User: The target is a galectin, a sugar-binding protein, from the elephantfish family Mormyridae, possibly just one domain of it.

Target: MNLTMTGMPLKATKQLKITAIPNLDARRFMISVGHQENATALIFDVRFNHQGDLRVIILNSLRNGSYSTEKREKHFLFQEAKEFEITITFNREEFHVKIPDDYPVSFPNCFGDDQYSFIQVFGDINIKSFNIE

Starting minibinder: MRTKRYRVDLDGRVFELEVTGFTPEQRETYRRIARRFLEEVEEELGVDFDIDDDVLDGNFVIR

Co-folded model of the target and the binder:
């Protein structure tokens, strides 16, 4: 599935909470937060089994077609067919992502902005809720 | 006197709302329109969208 949202910006004073259920045969899903597809400050790429990566999370940013330095996180408690919640907050210096079970992952906010109006959820999941609170 | 645009696209099912020509005094009316839009999107897509009021009425885009 591919969900894109514009006009409802994630601000540094707010939390983005997404609940979803990975497909039984899920290979990968990704959450992107940025200004547009080619200007993405946070790429949060959850790989069950994708391009040789097994049960790892890859964080990156994308500016004008160029990826930054990826961060790999091996703490992986996502399960196929099991509902999860991800919470994303940030300030001008860092993104903070809570993954199952409330485990914190951080990534630099290299764009340094305090709001992002483009949000995408893509991959082998069924989305249940999308909250900015 | 501004334009605000909301867009939700799920697998090519596109929902858009564009609001133009309102004043800051009309902020509450604007929020009600945006809430109704999201309620319709929720019903059609089967996805819960819970978006705070100050996110819905924050930024204006001129088109």
């Amino acid at each position: 599935m591919n969900l894109t949202m514009t006009g409802m910006p994630l601000k540094a004073t707010k939390q983005l909470k997404i609940t979803a259920i990975p497909n039984l045969d899920a290979r990968r899903f990704m959450i992107s937060v940025g200004h547009q597809e080619n200007a993405t400050a946070l790429i949060f790429d959850v790989r069950f089994n994708h391009q040789g990566d097994l049960r790892v999370i890859i964080l990156n940013s994308l500016r004008n077609g160029s990826y930054s330095t990826e961060k790999r996180e091996k703490h992986f408690l996502f399960q196929e067919a099991k509902e999860f919640e991800i919470t994303i907050t940030f300030n001008r210096e860092e993104f903070h992502v809570k993954i199952p079970d409330d485990y914190p992952v951080s990534f630099p906010n290299c764009f340094g902005d305090d709001q992002y109006s483009f949000i995408q959820v893509f991959g082998d999941i069924n989305i249940k809720s999308f909250n900015i609170e | 006197m501004r334009t605000k645009r909301y867009r939700v696209d799920l697998d090519g099912r596109v929902f858009e709302l564009e609001v133009t020509g309102f004043t800051p005094e009309q902020r509450e009316t604007y929020r009600r329109i945006a809430r109704r839009f999201l309620e319709e999107v929720e019903e059609e897509l089967g996805v819960d969208f819970d978006i705070d009021d100050d996110v819905l009425d924050g930024n204006f885009v001129i088109r």

Where does the binder sit?

Advisor: Its first and third strands pair with strands near the target's two ends, around target Met5 and Phe130. All structures and binding effects here are computed predictions, not measurements.

User: Binder Tyr6 grazes target residues 6 to 8, and binder Val47 rests on target Ile127. Would leucine in place of Tyr6, with isoleucine in place of Val47, help or hurt?

Advisor: Help, by prediction, so this design becomes the parent for further edits. Leu6 meets target Gly7, and the longer Ile47 also reaches target Ser129. Closer packing may explain the gain, though neither edit is tested alone.

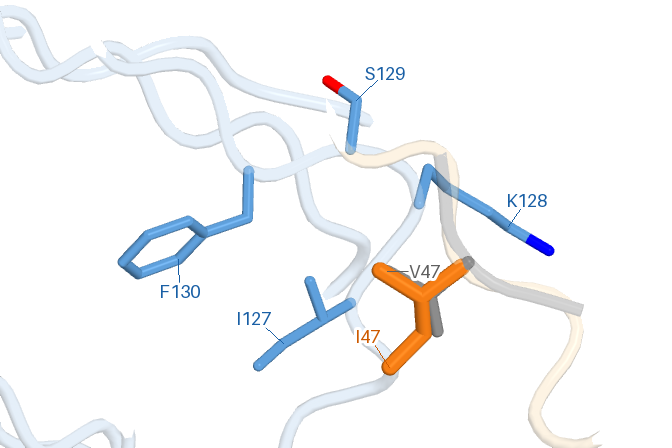
Isoleucine in place of Val47 near target Ile127 and Ser129, with the old side chain gray, the new orange and the target blue. Dashes in these pictures mark polar contacts in a single prediction; a bond that most other predictions lack is treated as absent in the text.

User: Binder Leu10 lies against target Met1 and Leu3. Suppose methionine replaces it. What happens to binding?

Advisor: Probably little change, and the parent stays. Methionine keeps both contacts, so either greasy side chain seems to serve.

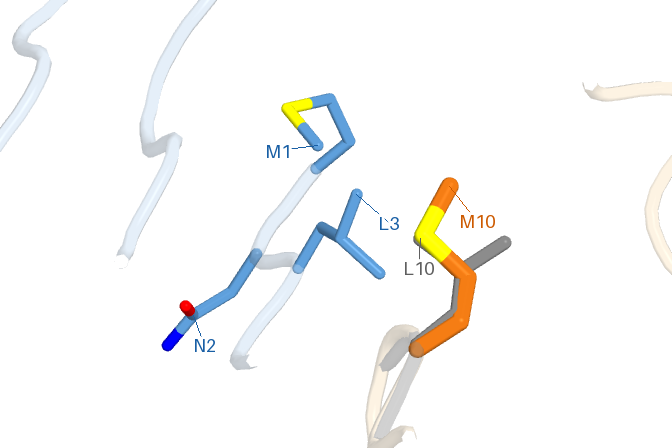
Methionine in place of Leu10 near target Met1 and Leu3.

User: With glycine in place of Leu6, which touches target Gly7, does the design bind less well than the parent?

Advisor: Yes, far less well, as modelled. Gly6 only brushes the target, and binder Ile51 loses target Phe130. Glycine likely both removes packing and loosens the strand.

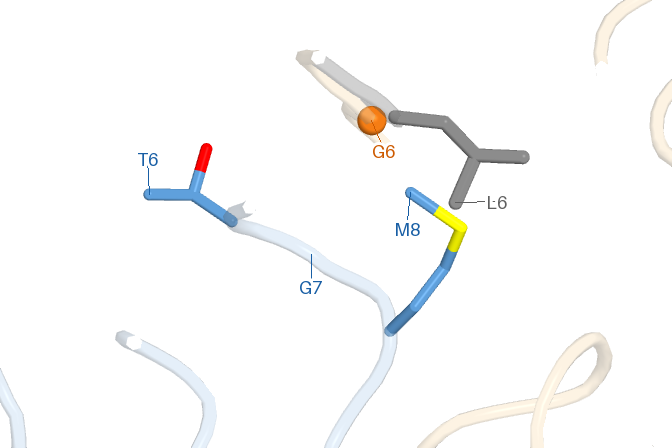
Glycine in place of Leu6 near target Thr6, Gly7 and Met8.

User: Binder Asp52 forms a salt bridge with target Lys14, while Gly58 skims target Lys11. Does isoleucine in place of each make the binder less sticky?

Advisor: Yes, much less sticky, by prediction. Ile52 keeps a backbone bond to target Ile132 but cannot pair with the lysine's charge, and Ile58 hardly reaches the target. The lost bridge is a plausible cause, though either edit could contribute.

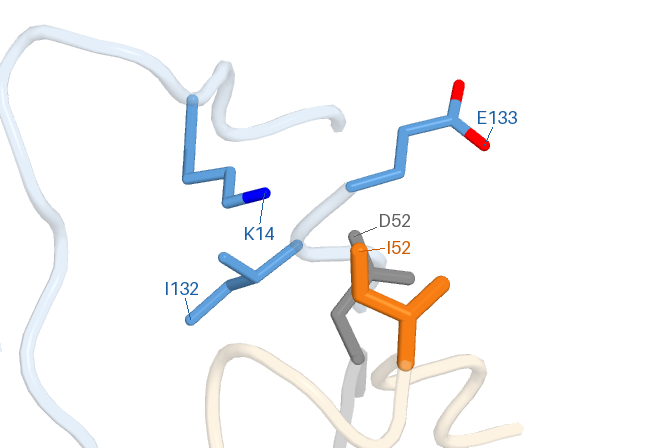
Isoleucine in place of Asp52 near target Lys14, Ile132 and Glu133.

User: Binder Leu6 contacts target Gly7, and Asp50 bonds to the target's backbone near the like-charged Glu133. Does tyrosine in place of Leu6, with glutamate in place of Asp50, bind more tightly?

Advisor: No, about as tightly, in the model, so neither is kept. Tyr6 rests on target Met8, while Glu50 retains the backbone bonds and the nearby like charge.

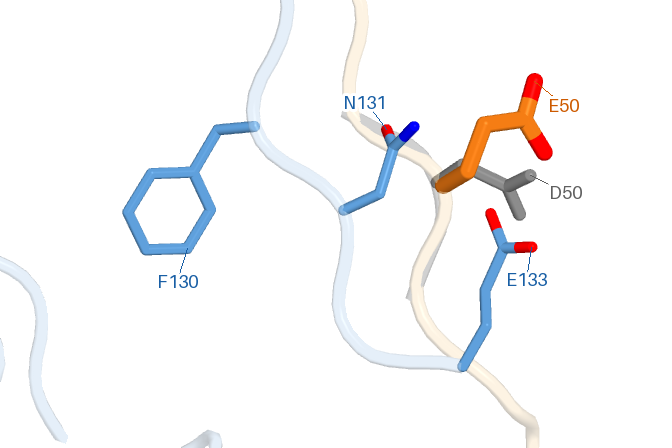
Glutamate in place of Asp50 near target Phe130, Asn131 and Glu133.

User: Binder Arg5 grazes target Thr6 and Gly7, and Asp50 leans on target Asn131. Would tyrosine in place of Arg5, with threonine in place of Asp50, help or hurt?

Advisor: Neither, really, by prediction. Tyr5 stays peripheral. Thr50 removes the like charge and adds a hydrogen bond to target Asn131, without evident benefit. Position 50 seems to work mainly through its backbone.

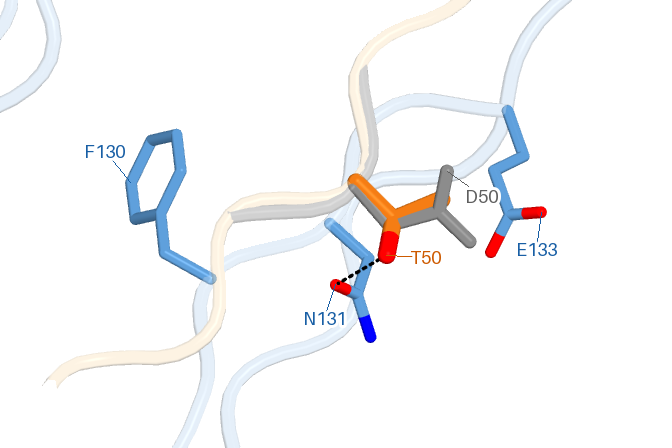
Threonine in place of Asp50 near target Phe130, Asn131 and Glu133.

User: Suppose tryptophan replaces binder Leu6, beside target Gly7, and glutamate replaces Gly58, which skims target Lys11. What happens?

Advisor: Binding would probably weaken. Trp6 meets target Met8 and Glu58 forms a salt bridge with target Lys11, but binder Ile51, Asp54 and Val55 each lose a contact. The added bulk may unsettle them.

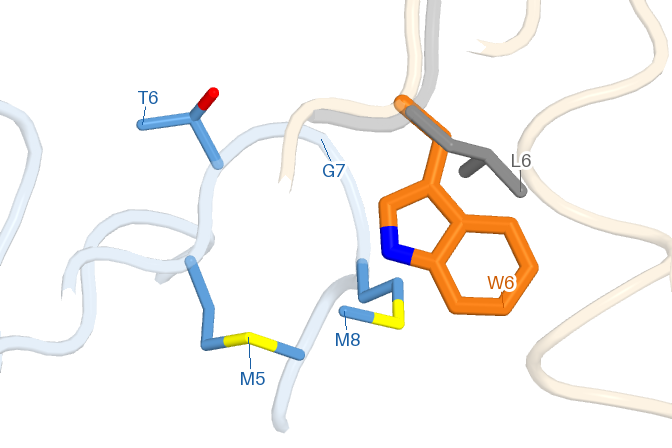
Tryptophan in place of Leu6 near target Met5, Gly7 and Met8.

User: With just serine in place of Gly58, at the fringe of target Lys11, does the design bind less well?

Advisor: No, it is predicted to bind better, and becomes the parent. Ser58 touches target Pro9 and hydrogen-bonds to target Lys11, while binder Lys4 regains a bond to target Gly7. A small polar group apparently reaches this loop without crowding it.

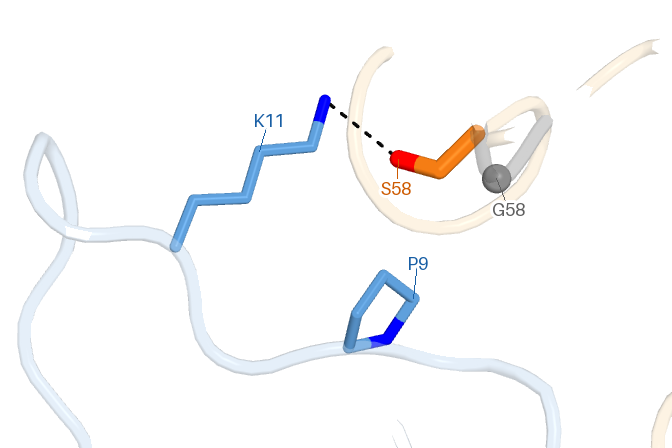
Serine in place of Gly58 near target Pro9 and Lys11.

User: Binder Leu6 now covers target Gly7 and Met8, and Asp48 pairs with the backbone of target Lys128 and Phe130. Does arginine in place of Leu6, with glutamate in place of Asp48, make it less sticky?

Advisor: Yes, far less sticky, as computed. Neither new residue holds a stable contact, and binder Ser58 lets go too. Charge may suit the nonpolar spot poorly, but the edits cannot be separated.

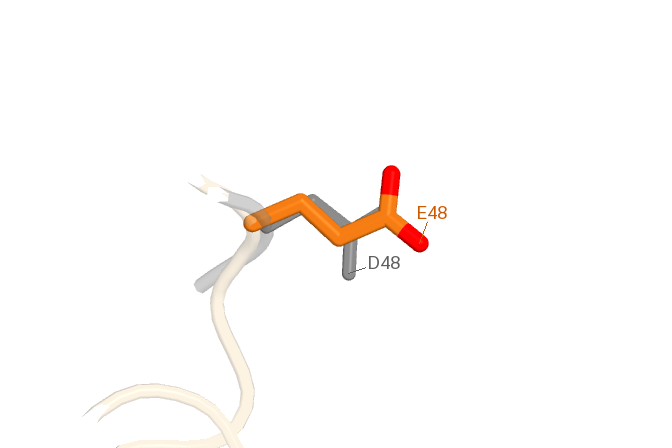
Glutamate in place of Asp48, with the old binder overlaid on the new pose.

User: Binder Val8 sits against target Met5. Does glutamine in place of Val8 bind more tightly?

Advisor: No, much less tightly, by prediction. The binder docks differently, and Gln8 has no lasting contact. A polar amide is probably a poor partner for methionine.

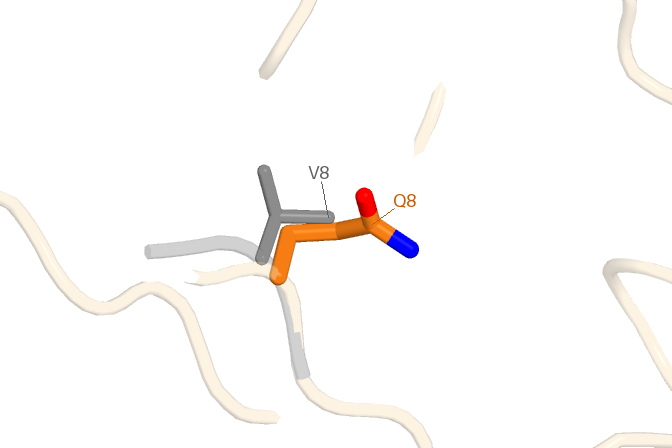
Glutamine in place of Val8, with the old binder overlaid on the new pose.

User: Binder Phe49 touches target Leu3, Met5 and Phe130. Would leucine in its place help or hurt?

Advisor: Neither, in the model, so phenylalanine stays. Leu49 keeps only target Met5, suggesting the ring is dispensable in this parent.

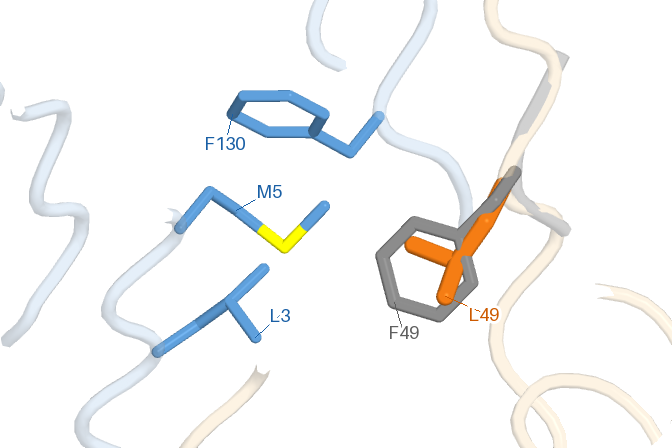
Leucine in place of Phe49 near target Leu3, Met5 and Phe130.

User: Binder Leu38 rests on target Met8, and Asp52 pairs with target Lys14. Suppose glutamine replaces Leu38 and glutamate replaces Asp52. What follows?

Advisor: Binding would likely weaken sharply. Glu52 keeps the salt bridge, but Gln38 leaves target Met8, which binder Phe37 now touches. Losing leucine's nonpolar cover may matter, as may the longer acid.

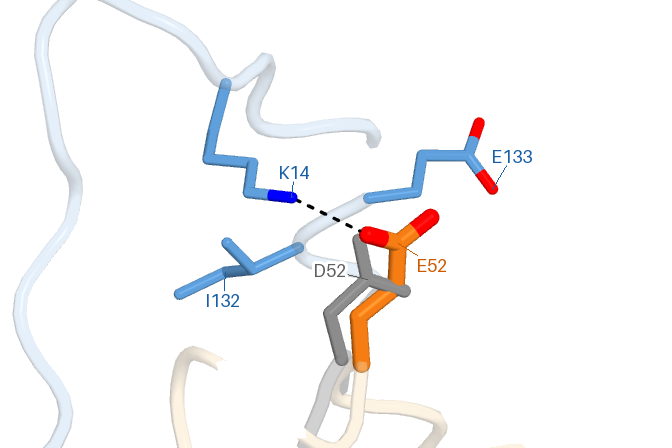
Glutamate in place of Asp52 near target Lys14, Ile132 and Glu133.

User: With only serine in place of Asp52, the partner of target Lys14, does the design bind less well?

Advisor: Yes, far less well, as predicted. Ser52 keeps the backbone bond to target Ile132 but loses the lysine, and several contacts elsewhere go. This lone edit suggests the salt bridge matters.

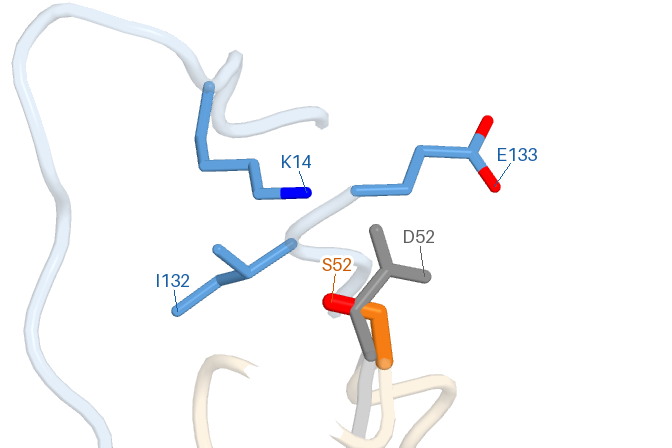
Serine in place of Asp52 near target Lys14, Ile132 and Glu133.

User: Binder Val8 contacts target Met5, and Gly46 brushes target Lys128. Does arginine in place of Val8, with aspartate in place of Gly46, make it less sticky?

Advisor: Yes, much less sticky, by prediction. The pose changes and neither residue keeps hold of the target. Arginine probably suits the methionine poorly, though Asp46 may share the blame.

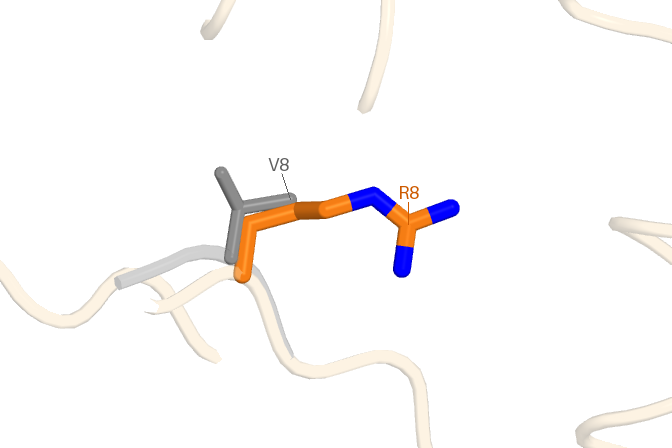
Arginine in place of Val8, with the old binder overlaid on the new pose.

User: Binder Phe49 spans target Leu3, Met5 and Phe130, and Ser58 bonds to target Lys11. Does leucine in place of Phe49, with glutamine in place of Ser58, bind more tightly?

Advisor: No, far less tightly, as modelled. Leu49 only grazes the target and Gln58 loses serine's contacts. Since Leu49 alone is tolerated, the longer glutamine, or the combination, is the likely cause.

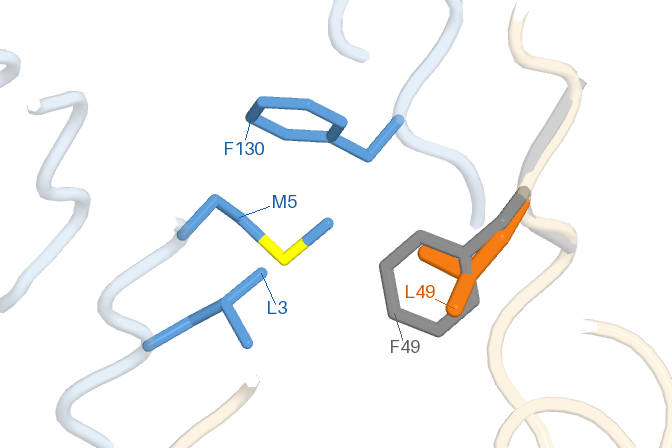
Leucine in place of Phe49 near target Leu3, Met5 and Phe130.

User: Would serine in place of Val8, the neighbor of target Met5, help or hurt?

Advisor: Hurt, and badly, by prediction. Ser8 loses that contact and the binder settles differently. Small size is apparently not enough without a nonpolar surface.

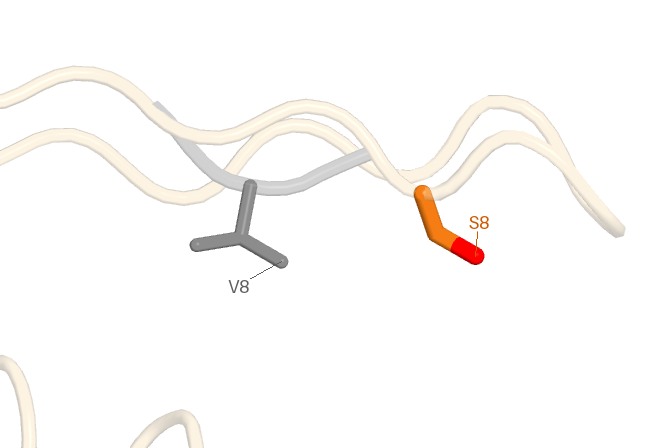
Serine in place of Val8, with the old binder overlaid on the new pose.

User: Binder Arg5 skims target Thr6 and Gly7, while Ile51 touches target Met8 and Ile132. Suppose lysine replaces Arg5 and valine replaces Ile51. What happens?

Advisor: Binding would probably weaken. Lys5 stays marginal, while the shorter Val51 no longer reaches target Ile132, making it the likelier but unproven cause.

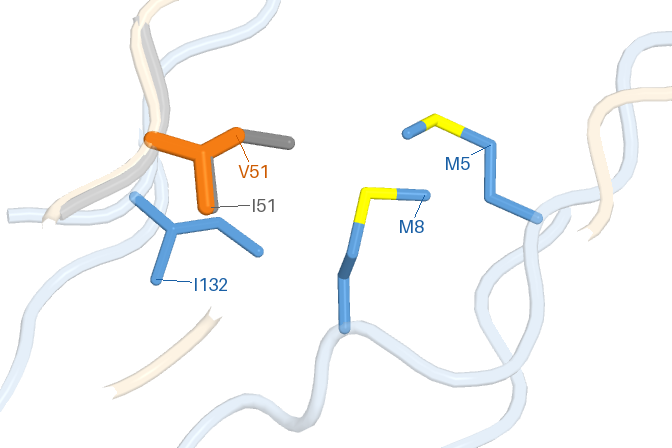
Valine in place of Ile51 near target Met5, Met8 and Ile132.

User: With phenylalanine in place of Val8, against target Met5, does the design bind less well?

Advisor: Yes, less well, as computed, though the drop is milder than with polar residues. Phe8 touches target Met5 and Met8, but binder Ile47, Asp52 and Asp54 each lose a contact, perhaps because the ring is too bulky.

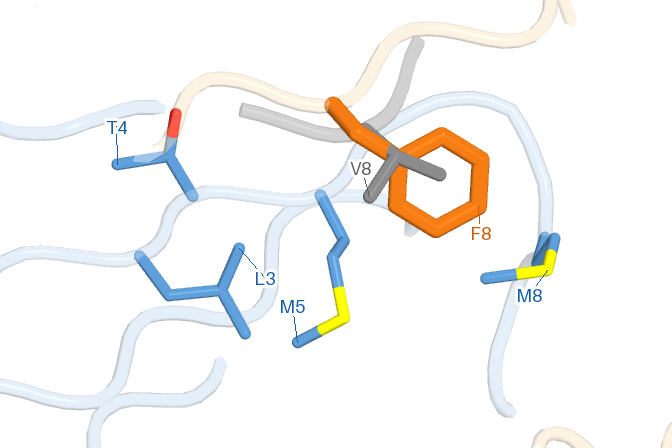
Phenylalanine in place of Val8 near target Leu3, Met5 and Met8.

User: Which design is best overall?

Advisor: The one carrying Leu6, Ile47 and Ser58, which has a confidently modelled interface and is predicted to bind far better than the start.

Final sequence: MRTKRLRVDLDGRVFELEVTGFTPEQRETYRRIARRFLEEVEEELGIDFDIDDDVLDSNFVIR

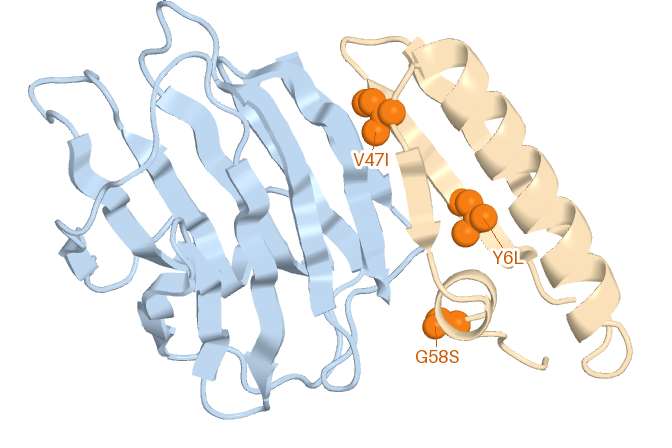
The final complex, with the target pale blue, the binder pale orange and changed side chains as orange spheres.

User: What does this target want from a binder?

Advisor: The predictions favor backbone pairing with both target strands, through binder positions 7, 9, 11, 48, 50 and 52, around a nonpolar center. They favor compact valine at binder position 8 against target Met5, aspartate at 52 facing target Lys14, and small, polar serine at 58 beside target Lys11. With less certainty, they favor leucine at 6 and 38 and isoleucine at 47 and 51.

Binder positions 10 and 49 accept a similar greasy side chain, and 5 and 50 appear tolerant. The predictions argue against polar or bulky residues at 8, glycine at 6, losing the charge at 52 and, tentatively, large side chains at 58.